# Mutating a nanobody against a RelE/ParE family toxin

The target was a type II toxin-antitoxin system RelE/ParE family toxin.

Target sequence: MAKITIKPQALSQFDEIVKSVIEFTGFETSGIRLQSDIFDKIEQIAFMPLSGRAREDGTRETFVRRYRIVYDYDRQADEVIILAIIHSSRLYPRL

Starting nanobody, numbered sequentially rather than by an antibody scheme: DVQLVESGGGLVQPGGSLRLSCAASESILRLKDMAWYRQGPGEQRELVAVIGTSGFTIYADSVKGRFTISRDNAKNMVYLLMSNLRPEDTAVYYCNRLTPDPWGQGTQVTVSS

Structure prediction before any mutation:
């Protein structure tokens, strides 16, 4: 099971997503469920780091609900680095 | 109502180590993912580390390689071992699950030369 590090940009994006869902729905429980689903997907990445779709830039991506998790996998270190957590319609890298 | 009580903070010199403890009033297996957060002076609370029931861990980049989160499900305890502490690690540290529970009092960590 790979180690997971989350970059500051991805952490900020994650916090913003959770806050936005709570504001949109009016329910904290909707944000909590989304947070749990995203962490469950990250755990799946830790077990199977090569399961995400390879991108042209050498990073990988996978999806949970309408969100994309972009990550890098260092095979020598057995480490996953979460680079972005963004709505699936958004571009990565963003400008 | 779940109660989470943080302890183990203190004043340390840069490069020092501390071990924070979090005691839960009920089974942390039932609470699932557990986390440490911190809030520095005038700052928003930020995620530091997460540990899942499987033992998988997530760390903020700023603490990678220096902090270790662990859990003892039998004792209903979560720990944060902090090593090679820096002045920027100065904060009140909070334990919580990812579901909104009331925040505890936290435990103060002060890293001062």
């Amino acid at each position: 099971m790979a180690k997971i590090t989350i970059k500051p940009q991805a952490l900020s994006q994650f916090d913003e997503i959770v806050k936005s869902v709570i504001e949109f729905t009016g329910f904290e429980t909707s944000g909590i469920r989304l947070q749990s689903d995203i962490f469950d997907k990250i755990e799946q990445i830790a077990f199977m780091p090569l399961s995400g779709r390879a991108r042209e830039d050498g990073t990988r991506e996978t999806f949970v609900r309408r969100y994309r998790i972009v990550y890098d996998y260092d095979r020598q270190a057995d480490e996953v680095i979460i680079l972005a957590i963004i709505h699936s319609s958004r571009l990565y890298p963003r400008l | 109502d779940v109660q989470l009580v943080e302890s183990g903070g203190g004043l340390v010199q840069p490069g020092g180590s501390l071990r924070l403890s979090c005691a839960a009033s009920e089974s942390i297996l039932r609470l699932k993912d557990m986390a440490w957060y911190r809030q520095g002076p005038g700052e928003q609370r930020e995620l530091v580390a997460v540990i899942g029931t499987s033992g998988f861990t997530i760390y903020a980049d700023s603490v990678k390689g220096r902090f270790t989160i662990s859990r003892d499900n039998a004792k209903n305890m979560v720990y944060l071992l902090m090593s090679n502490l820096r002045p920027e690690d100065t904060a009140v540290y909070y334990c919580n699950r990812l579901t909104p529970d009331p925040w505890g009092q936290g435990t103060q960590v002060t890293v001062s030369s």

Every structure, gain, loss and tie described here was computed, not measured.

## Serine 54 to tyrosine

Changing serine 54 to tyrosine in the nanobody's CDR2 made predicted binding much weaker. The serine had hydrogen-bonded to the toxin's Glu43, while the tyrosine candidate could not be placed reliably. The ring may have been too bulky for this spot.

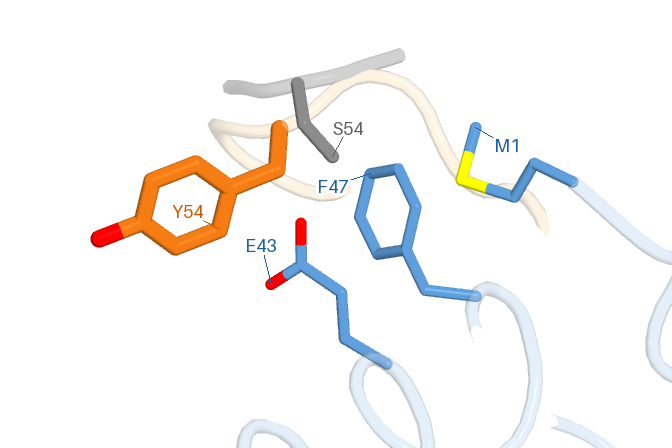
Serine 54 (gray) to tyrosine (orange), overlaid on the earlier pose, with toxin Met1, Glu43 and Phe47 in blue. Each close-up shows one of several predicted models, with close polar atoms joined by dashes; a bond that most other predictions lack is treated as absent in the text.

## Serine 54 to arginine

With serine 54 changed to arginine, the nanobody was predicted to grip the toxin far worse. Arginine replaced the hydrogen bond to toxin Glu43 with a salt bridge, so complementary charge was apparently no substitute for a small side chain that fitted.

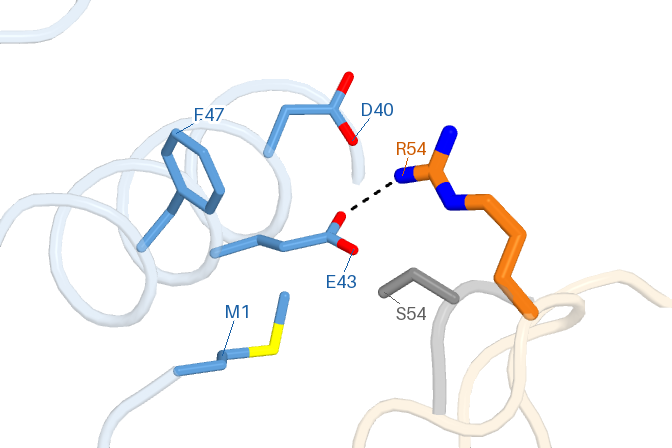
Serine 54 to arginine, with toxin Met1, Asp40, Glu43 and Phe47.

## Serine 54 to histidine

Against the baseline, still the starting sequence, the serine 54 to histidine candidate ranked lower for predicted binding. Histidine lost the bond to toxin Glu43 and found no lasting contact of its own. Serine stayed, its short reach seemingly better suited to that carboxylate.

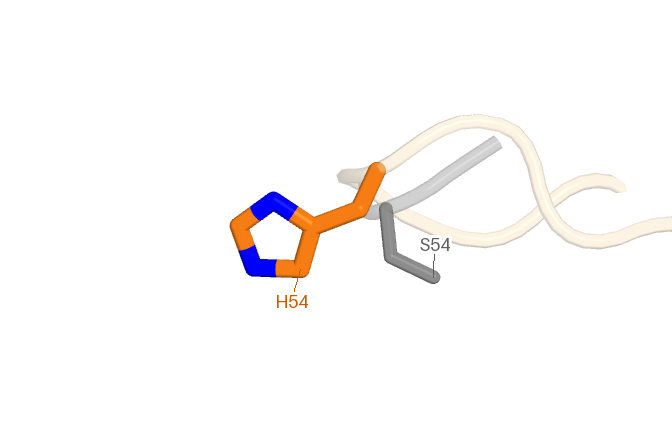
Serine 54 to histidine, with the old nanobody overlaid on the new pose.

## Tyrosine 59 to phenylalanine, leucine 98 to glycine

When tyrosine 59 went to phenylalanine and leucine 98 to glycine, predicted affinity climbed, and this became the baseline. Position 59 in CDR2 kept its backbone hydrogen bonds with toxin Ile4 and Ile6, which need no side-chain hydroxyl.

In CDR3, Leu98 had rested against toxin Gln35 and Phe39, with a backbone hydrogen bond to Gln35, whereas glycine only grazed Ile32 and Gln35. Elsewhere, nanobody Lys32 gained a salt bridge to toxin Asp40. That may have outweighed the lost packing, but neither mutation was tested alone.

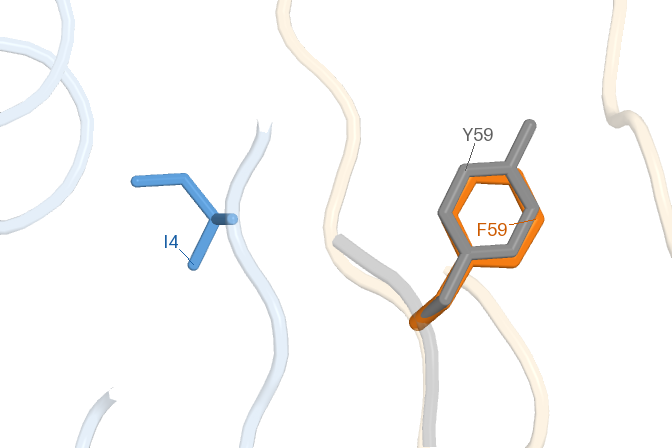
Tyrosine 59 to phenylalanine, with toxin Ile4.

## Phenylalanine 56 to leucine, arginine 97 to serine

Built from the new baseline, the candidate with phenylalanine 56 to leucine and arginine 97 to serine was a much weaker predicted binder. In CDR2, leucine still met toxin Phe39 and Glu43 but traded Met1 for Ile4. In CDR3, serine lost the backbone hydrogen bond to toxin Gln35.

The whole nanobody shifted, bringing its Tyr37 and Arg45 onto toxin Ile32 and Glu28 while giving up the salt bridge to Asp40 and packing against Leu11. Either mutation could have caused this.

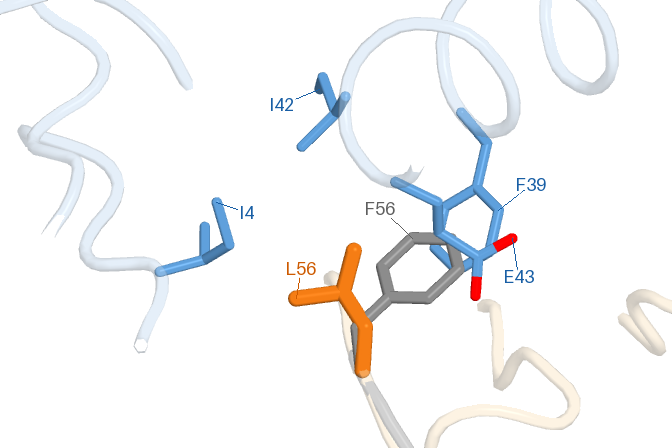
Phenylalanine 56 to leucine, with the old nanobody overlaid on the new pose beside toxin Ile4, Phe39, Ile42 and Glu43.

## Aspartate 33 to methionine, proline 100 to asparagine

Mutating aspartate 33 to methionine and proline 100 to asparagine sharply weakened computed binding. In CDR1, methionine kept the contact with toxin Phe39 and removed a negative charge near Asp40, which would ordinarily help. In CDR3, proline had leaned on toxin Glu28, but asparagine merely brushed Glu28 and Ile32. Looser packing may have contributed, though it hardly explains so large a drop.

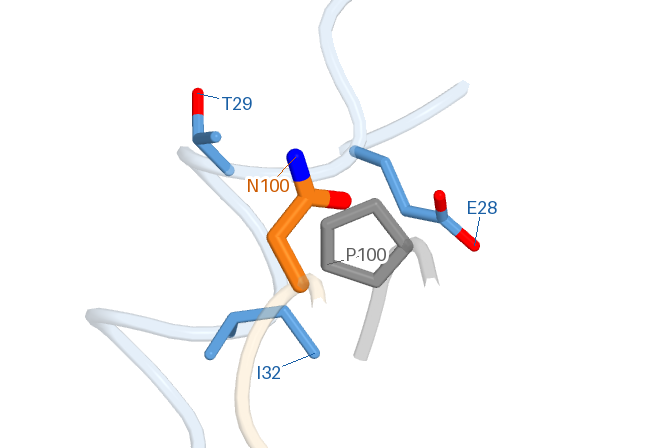
Proline 100 to asparagine, with toxin Glu28, Thr29 and Ile32.

## Proline 100 to alanine

With proline 100 changed to alanine, the modelled grip was about the same, and proline stayed in the baseline. Contact moved from toxin Glu28 to Ile32, suggesting an even trade and no strict need for the proline ring.

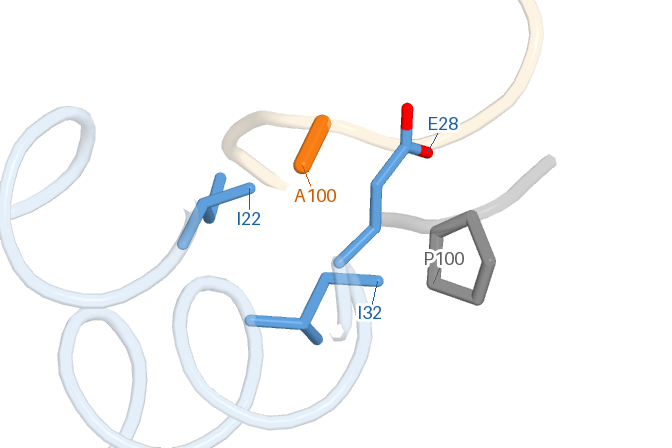
Proline 100 to alanine, with the old nanobody overlaid on the new pose beside toxin Ile22, Glu28 and Ile32.

## Threonine 57 to tyrosine

Compared with the baseline, threonine 57 to tyrosine ranked far lower for predicted binding. Threonine had only skimmed toxin Ile4, and tyrosine skimmed Lys3 and Ile4, so the contacts left this CDR2 result unexplained.

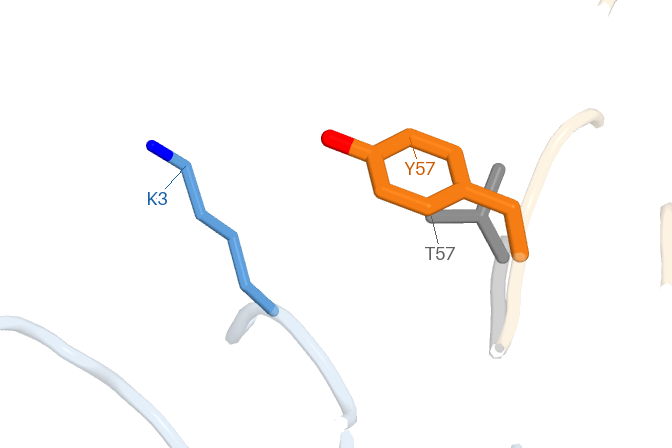
Threonine 57 to tyrosine, with toxin Lys3.

## Glycine 55 to arginine

When glycine 55 went to arginine, predicted affinity was preserved. Both residues made only glancing contact with toxin Met1, as might be expected at the rim of an interface. Nanobody Lys64 gained packing against toxin Glu79, but the mutation was not kept.

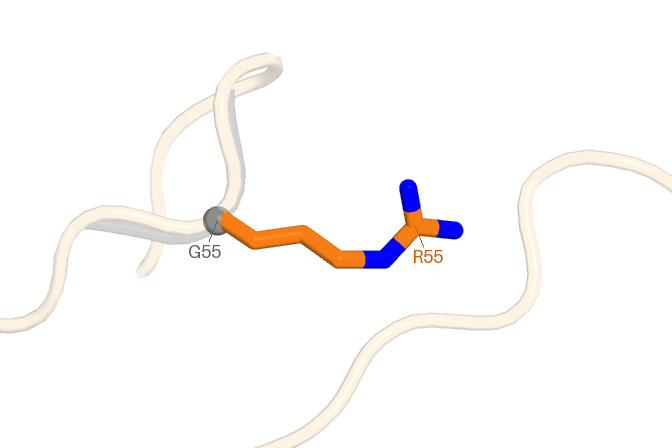
Glycine 55 to arginine in the nanobody.

## Arginine 97 to serine, glycine 98 to valine

The candidate adding arginine 97 to serine and glycine 98 to valine to the baseline was predicted to be neither stronger nor weaker. Serine again lost the backbone bond to toxin Gln35, while valine settled against Gln35, Ser36 and Phe39. The effects may have cancelled, and neither mutation was carried forward.

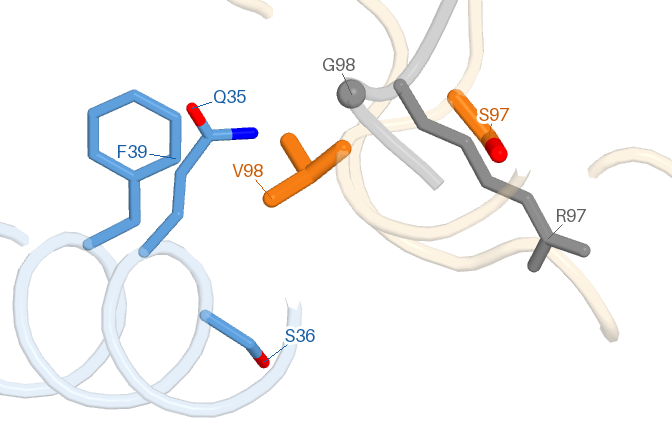
Arginine 97 to serine and glycine 98 to valine, with the old nanobody overlaid on the new pose beside toxin Gln35, Ser36 and Phe39.

## Glycine 52 to arginine

Changing glycine 52 to arginine made predicted binding stronger and set a new baseline. This CDR2 glycine had made no stable contact. Arginine lay along toxin Phe39 and Asp40, hydrogen-bonded to the Phe39 backbone and formed salt bridges with Asp40 and Glu43. Those acids sit about a helical turn apart, a spacing that a long, positively charged side chain can span.

Nanobody Asp33 also lost its unfavorable closeness to toxin Asp40, and nanobody Phe56 gained contact with toxin Ile4, Ile42 and Ala46. Together these gains apparently outweighed the lost packing of nanobody Asp61 against toxin Thr5.

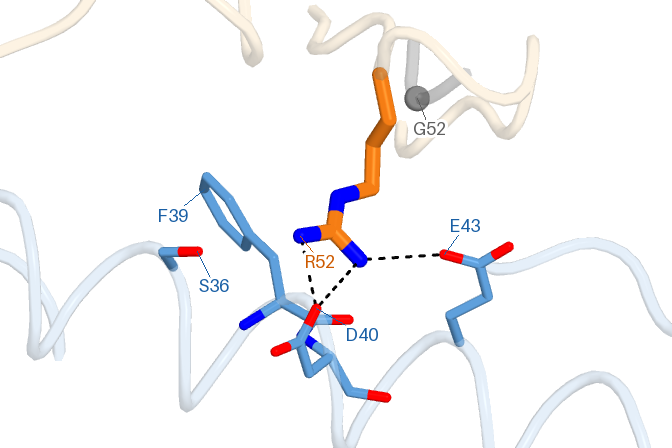
Glycine 52 to arginine, with toxin Ser36, Phe39, Asp40 and Glu43.

## Aspartate 101 to serine

With aspartate 101 changed to serine, the nanobody was expected to hold the toxin about equally well. The aspartate had lacked a steady partner, and serine hydrogen-bonded to toxin Glu28. Nearby in CDR3, Thr99 picked up toxin Ile32 but Pro100 let go of Glu28. The loop seemed mostly to redistribute its contacts, and aspartate stayed.

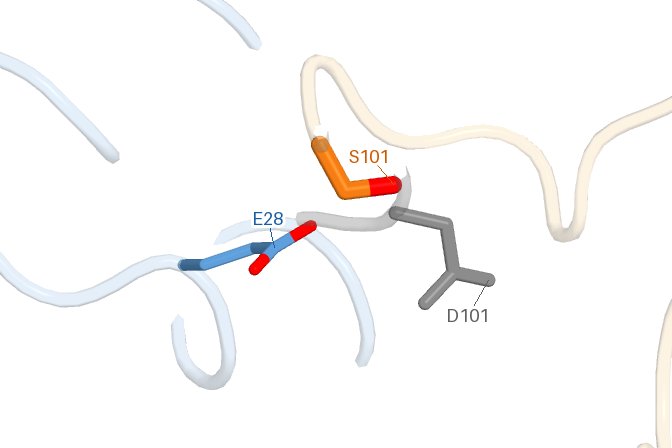
Aspartate 101 to serine, with toxin Glu28.

## Arginine 52 to tyrosine, phenylalanine 56 to methionine

Benchmarked against the baseline, arginine 52 to tyrosine with phenylalanine 56 to methionine ranked much lower for computed binding. Tyrosine kept the hydrogen bond to the toxin's Phe39 backbone but, being neutral, lost the salt bridges. Methionine retained toxin Met1 and Glu43 while losing Ile4, Ile42 and Ala46. Charge pairing and hydrophobic packing were lost together, so their costs could not be separated.

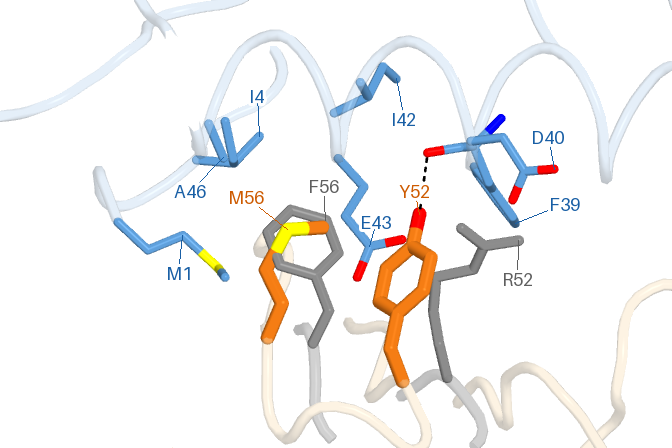
Arginine 52 to tyrosine and phenylalanine 56 to methionine, with toxin residues including Phe39, Asp40, Ile42 and Glu43.

## Phenylalanine 56 to tryptophan, proline 100 to tyrosine

When phenylalanine 56 went to tryptophan and proline 100 to tyrosine, predicted affinity fell steeply. Tryptophan reached the same toxin residues as phenylalanine, but nanobody Ser54 lost its bond to toxin Glu43, and nanobody Ile58 lost toxin Ile4 and Ile42. The larger ring may have displaced its neighbors. However, position 100 also moved from toxin Glu28 to Lys19 and Ile22 and could have shared the blame.

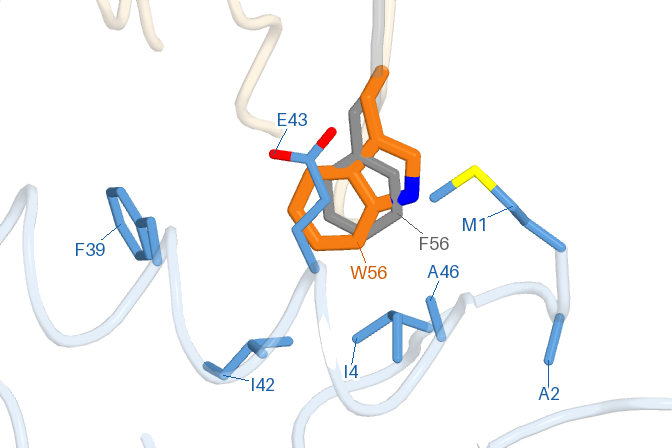
Phenylalanine 56 to tryptophan, with toxin residues including Met1, Ile4, Ile42, Glu43 and Ala46.

## Phenylalanine 56 to arginine, phenylalanine 59 to valine

Made from the same baseline, the candidate with phenylalanine 56 to arginine and phenylalanine 59 to valine was by far the weaker predicted binder. Valine preserved the backbone pairing with toxin Ile4 and Ile6. Arginine lost toxin Ile4, Ile42 and Ala46, and nanobody Asp33 came away from toxin Phe39. A charged group probably suited that nonpolar patch poorly, although valine's effect was not isolated.

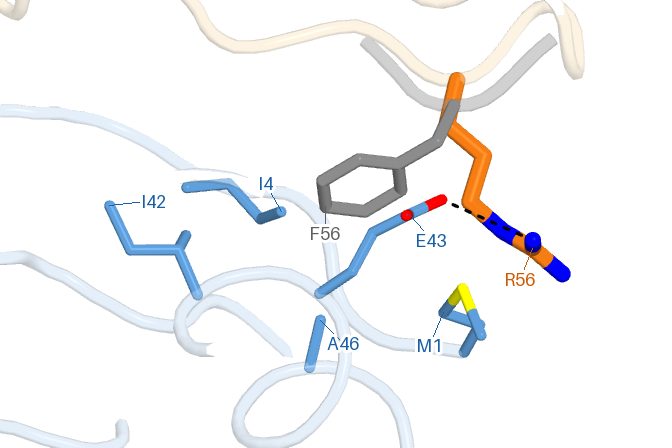
Phenylalanine 56 to arginine, with toxin Met1, Ile4, Ile42, Glu43 and Ala46.

## Proline 100 to threonine

Mutating proline 100 to threonine strengthened predicted binding, and this candidate became the baseline. Proline had rested on toxin Glu28, and the earlier alanine on Ile32, but threonine engaged both. Its small branched side chain, bearing a hydroxyl and a methyl, plausibly suited that mixed surface. Nanobody Arg97 also gained contact with toxin Ile32, and nanobody Arg52 added a hydrogen bond to the toxin's Ser36 backbone.

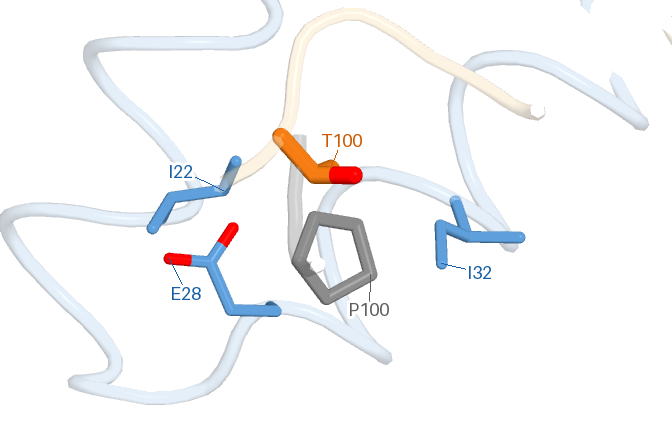
Proline 100 to threonine, with toxin Ile22, Glu28 and Ile32.

## Phenylalanine 56 to valine, threonine 99 to aspartate

With phenylalanine 56 changed to valine and threonine 99 to aspartate, the predicted grip was far worse. Phe56 had covered the patch around toxin Ile42, and Thr99 had touched toxin Lys19. Valine may have been too short to replace the ring, but no dependable binding geometry emerged to show what either mutation did.

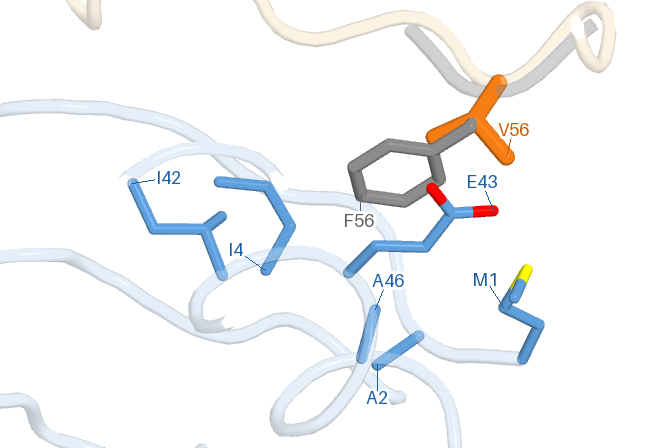
Phenylalanine 56 to valine, overlaid on the earlier pose, with toxin residues including Ile4, Ile42 and Ala46.

## Isoleucine 58 to glutamine

Set against the baseline, isoleucine 58 to glutamine ranked far lower for predicted binding. This CDR2 isoleucine had nestled among toxin Ile4, Ile6, Phe39 and Ile42. The candidate's placement was uncertain, but burying a polar amide among those hydrophobic residues would likely be costly.

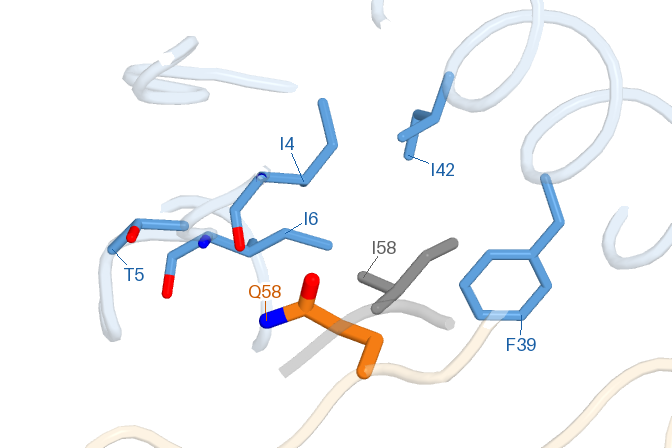
Isoleucine 58 to glutamine, with toxin Ile4, Thr5, Ile6, Phe39 and Ile42.

## The final design and what the predictions favored

The best design carried glycine 52 to arginine, tyrosine 59 to phenylalanine, leucine 98 to glycine and proline 100 to threonine. It was predicted to bind far better than the start, with a confidently modelled interface.

Final sequence: DVQLVESGGGLVQPGGSLRLSCAASESILRLKDMAWYRQGPGEQRELVAVIRTSGFTIFADSVKGRFTISRDNAKNMVYLLMSNLRPEDTAVYYCNRGTTDPWGQGTQVTVSS

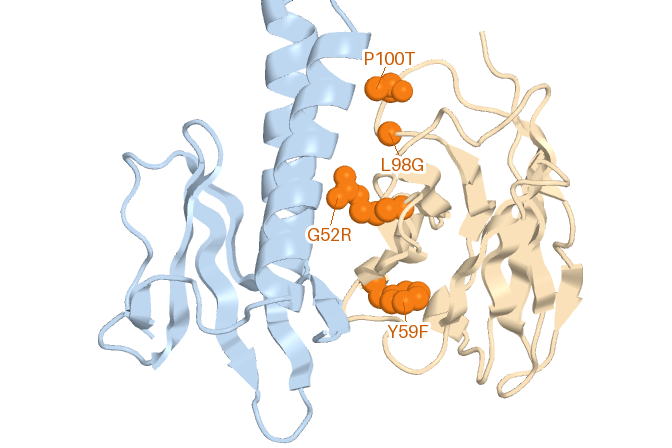
The final complex, with the toxin pale blue, the nanobody pale orange and the mutated side chains as orange spheres.

The predictions favored a hydrophobic center in CDR2, with Phe56 and Ile58 covering toxin Ile4, Ile6, Phe39, Ile42 and Ala46. Beside it, nanobody positions 59 and 61 paired with the toxin's strand through their backbones, and nanobody Asp61 and Lys64 formed salt bridges with toxin Lys7 and Glu79.

The toxin's acidic Asp40 and Glu43 were best met by positive charge from nanobody Lys32 and Arg52, plus a small hydrogen-bonding serine at 54. CDR3 looked more tolerant, with threonine preferred at 100.

The predictions argued against larger residues at nanobody position 54, tyrosine at 57 and a polar residue such as glutamine at 58. Every candidate that replaced Phe56 also fared much worse, though each carried a second mutation.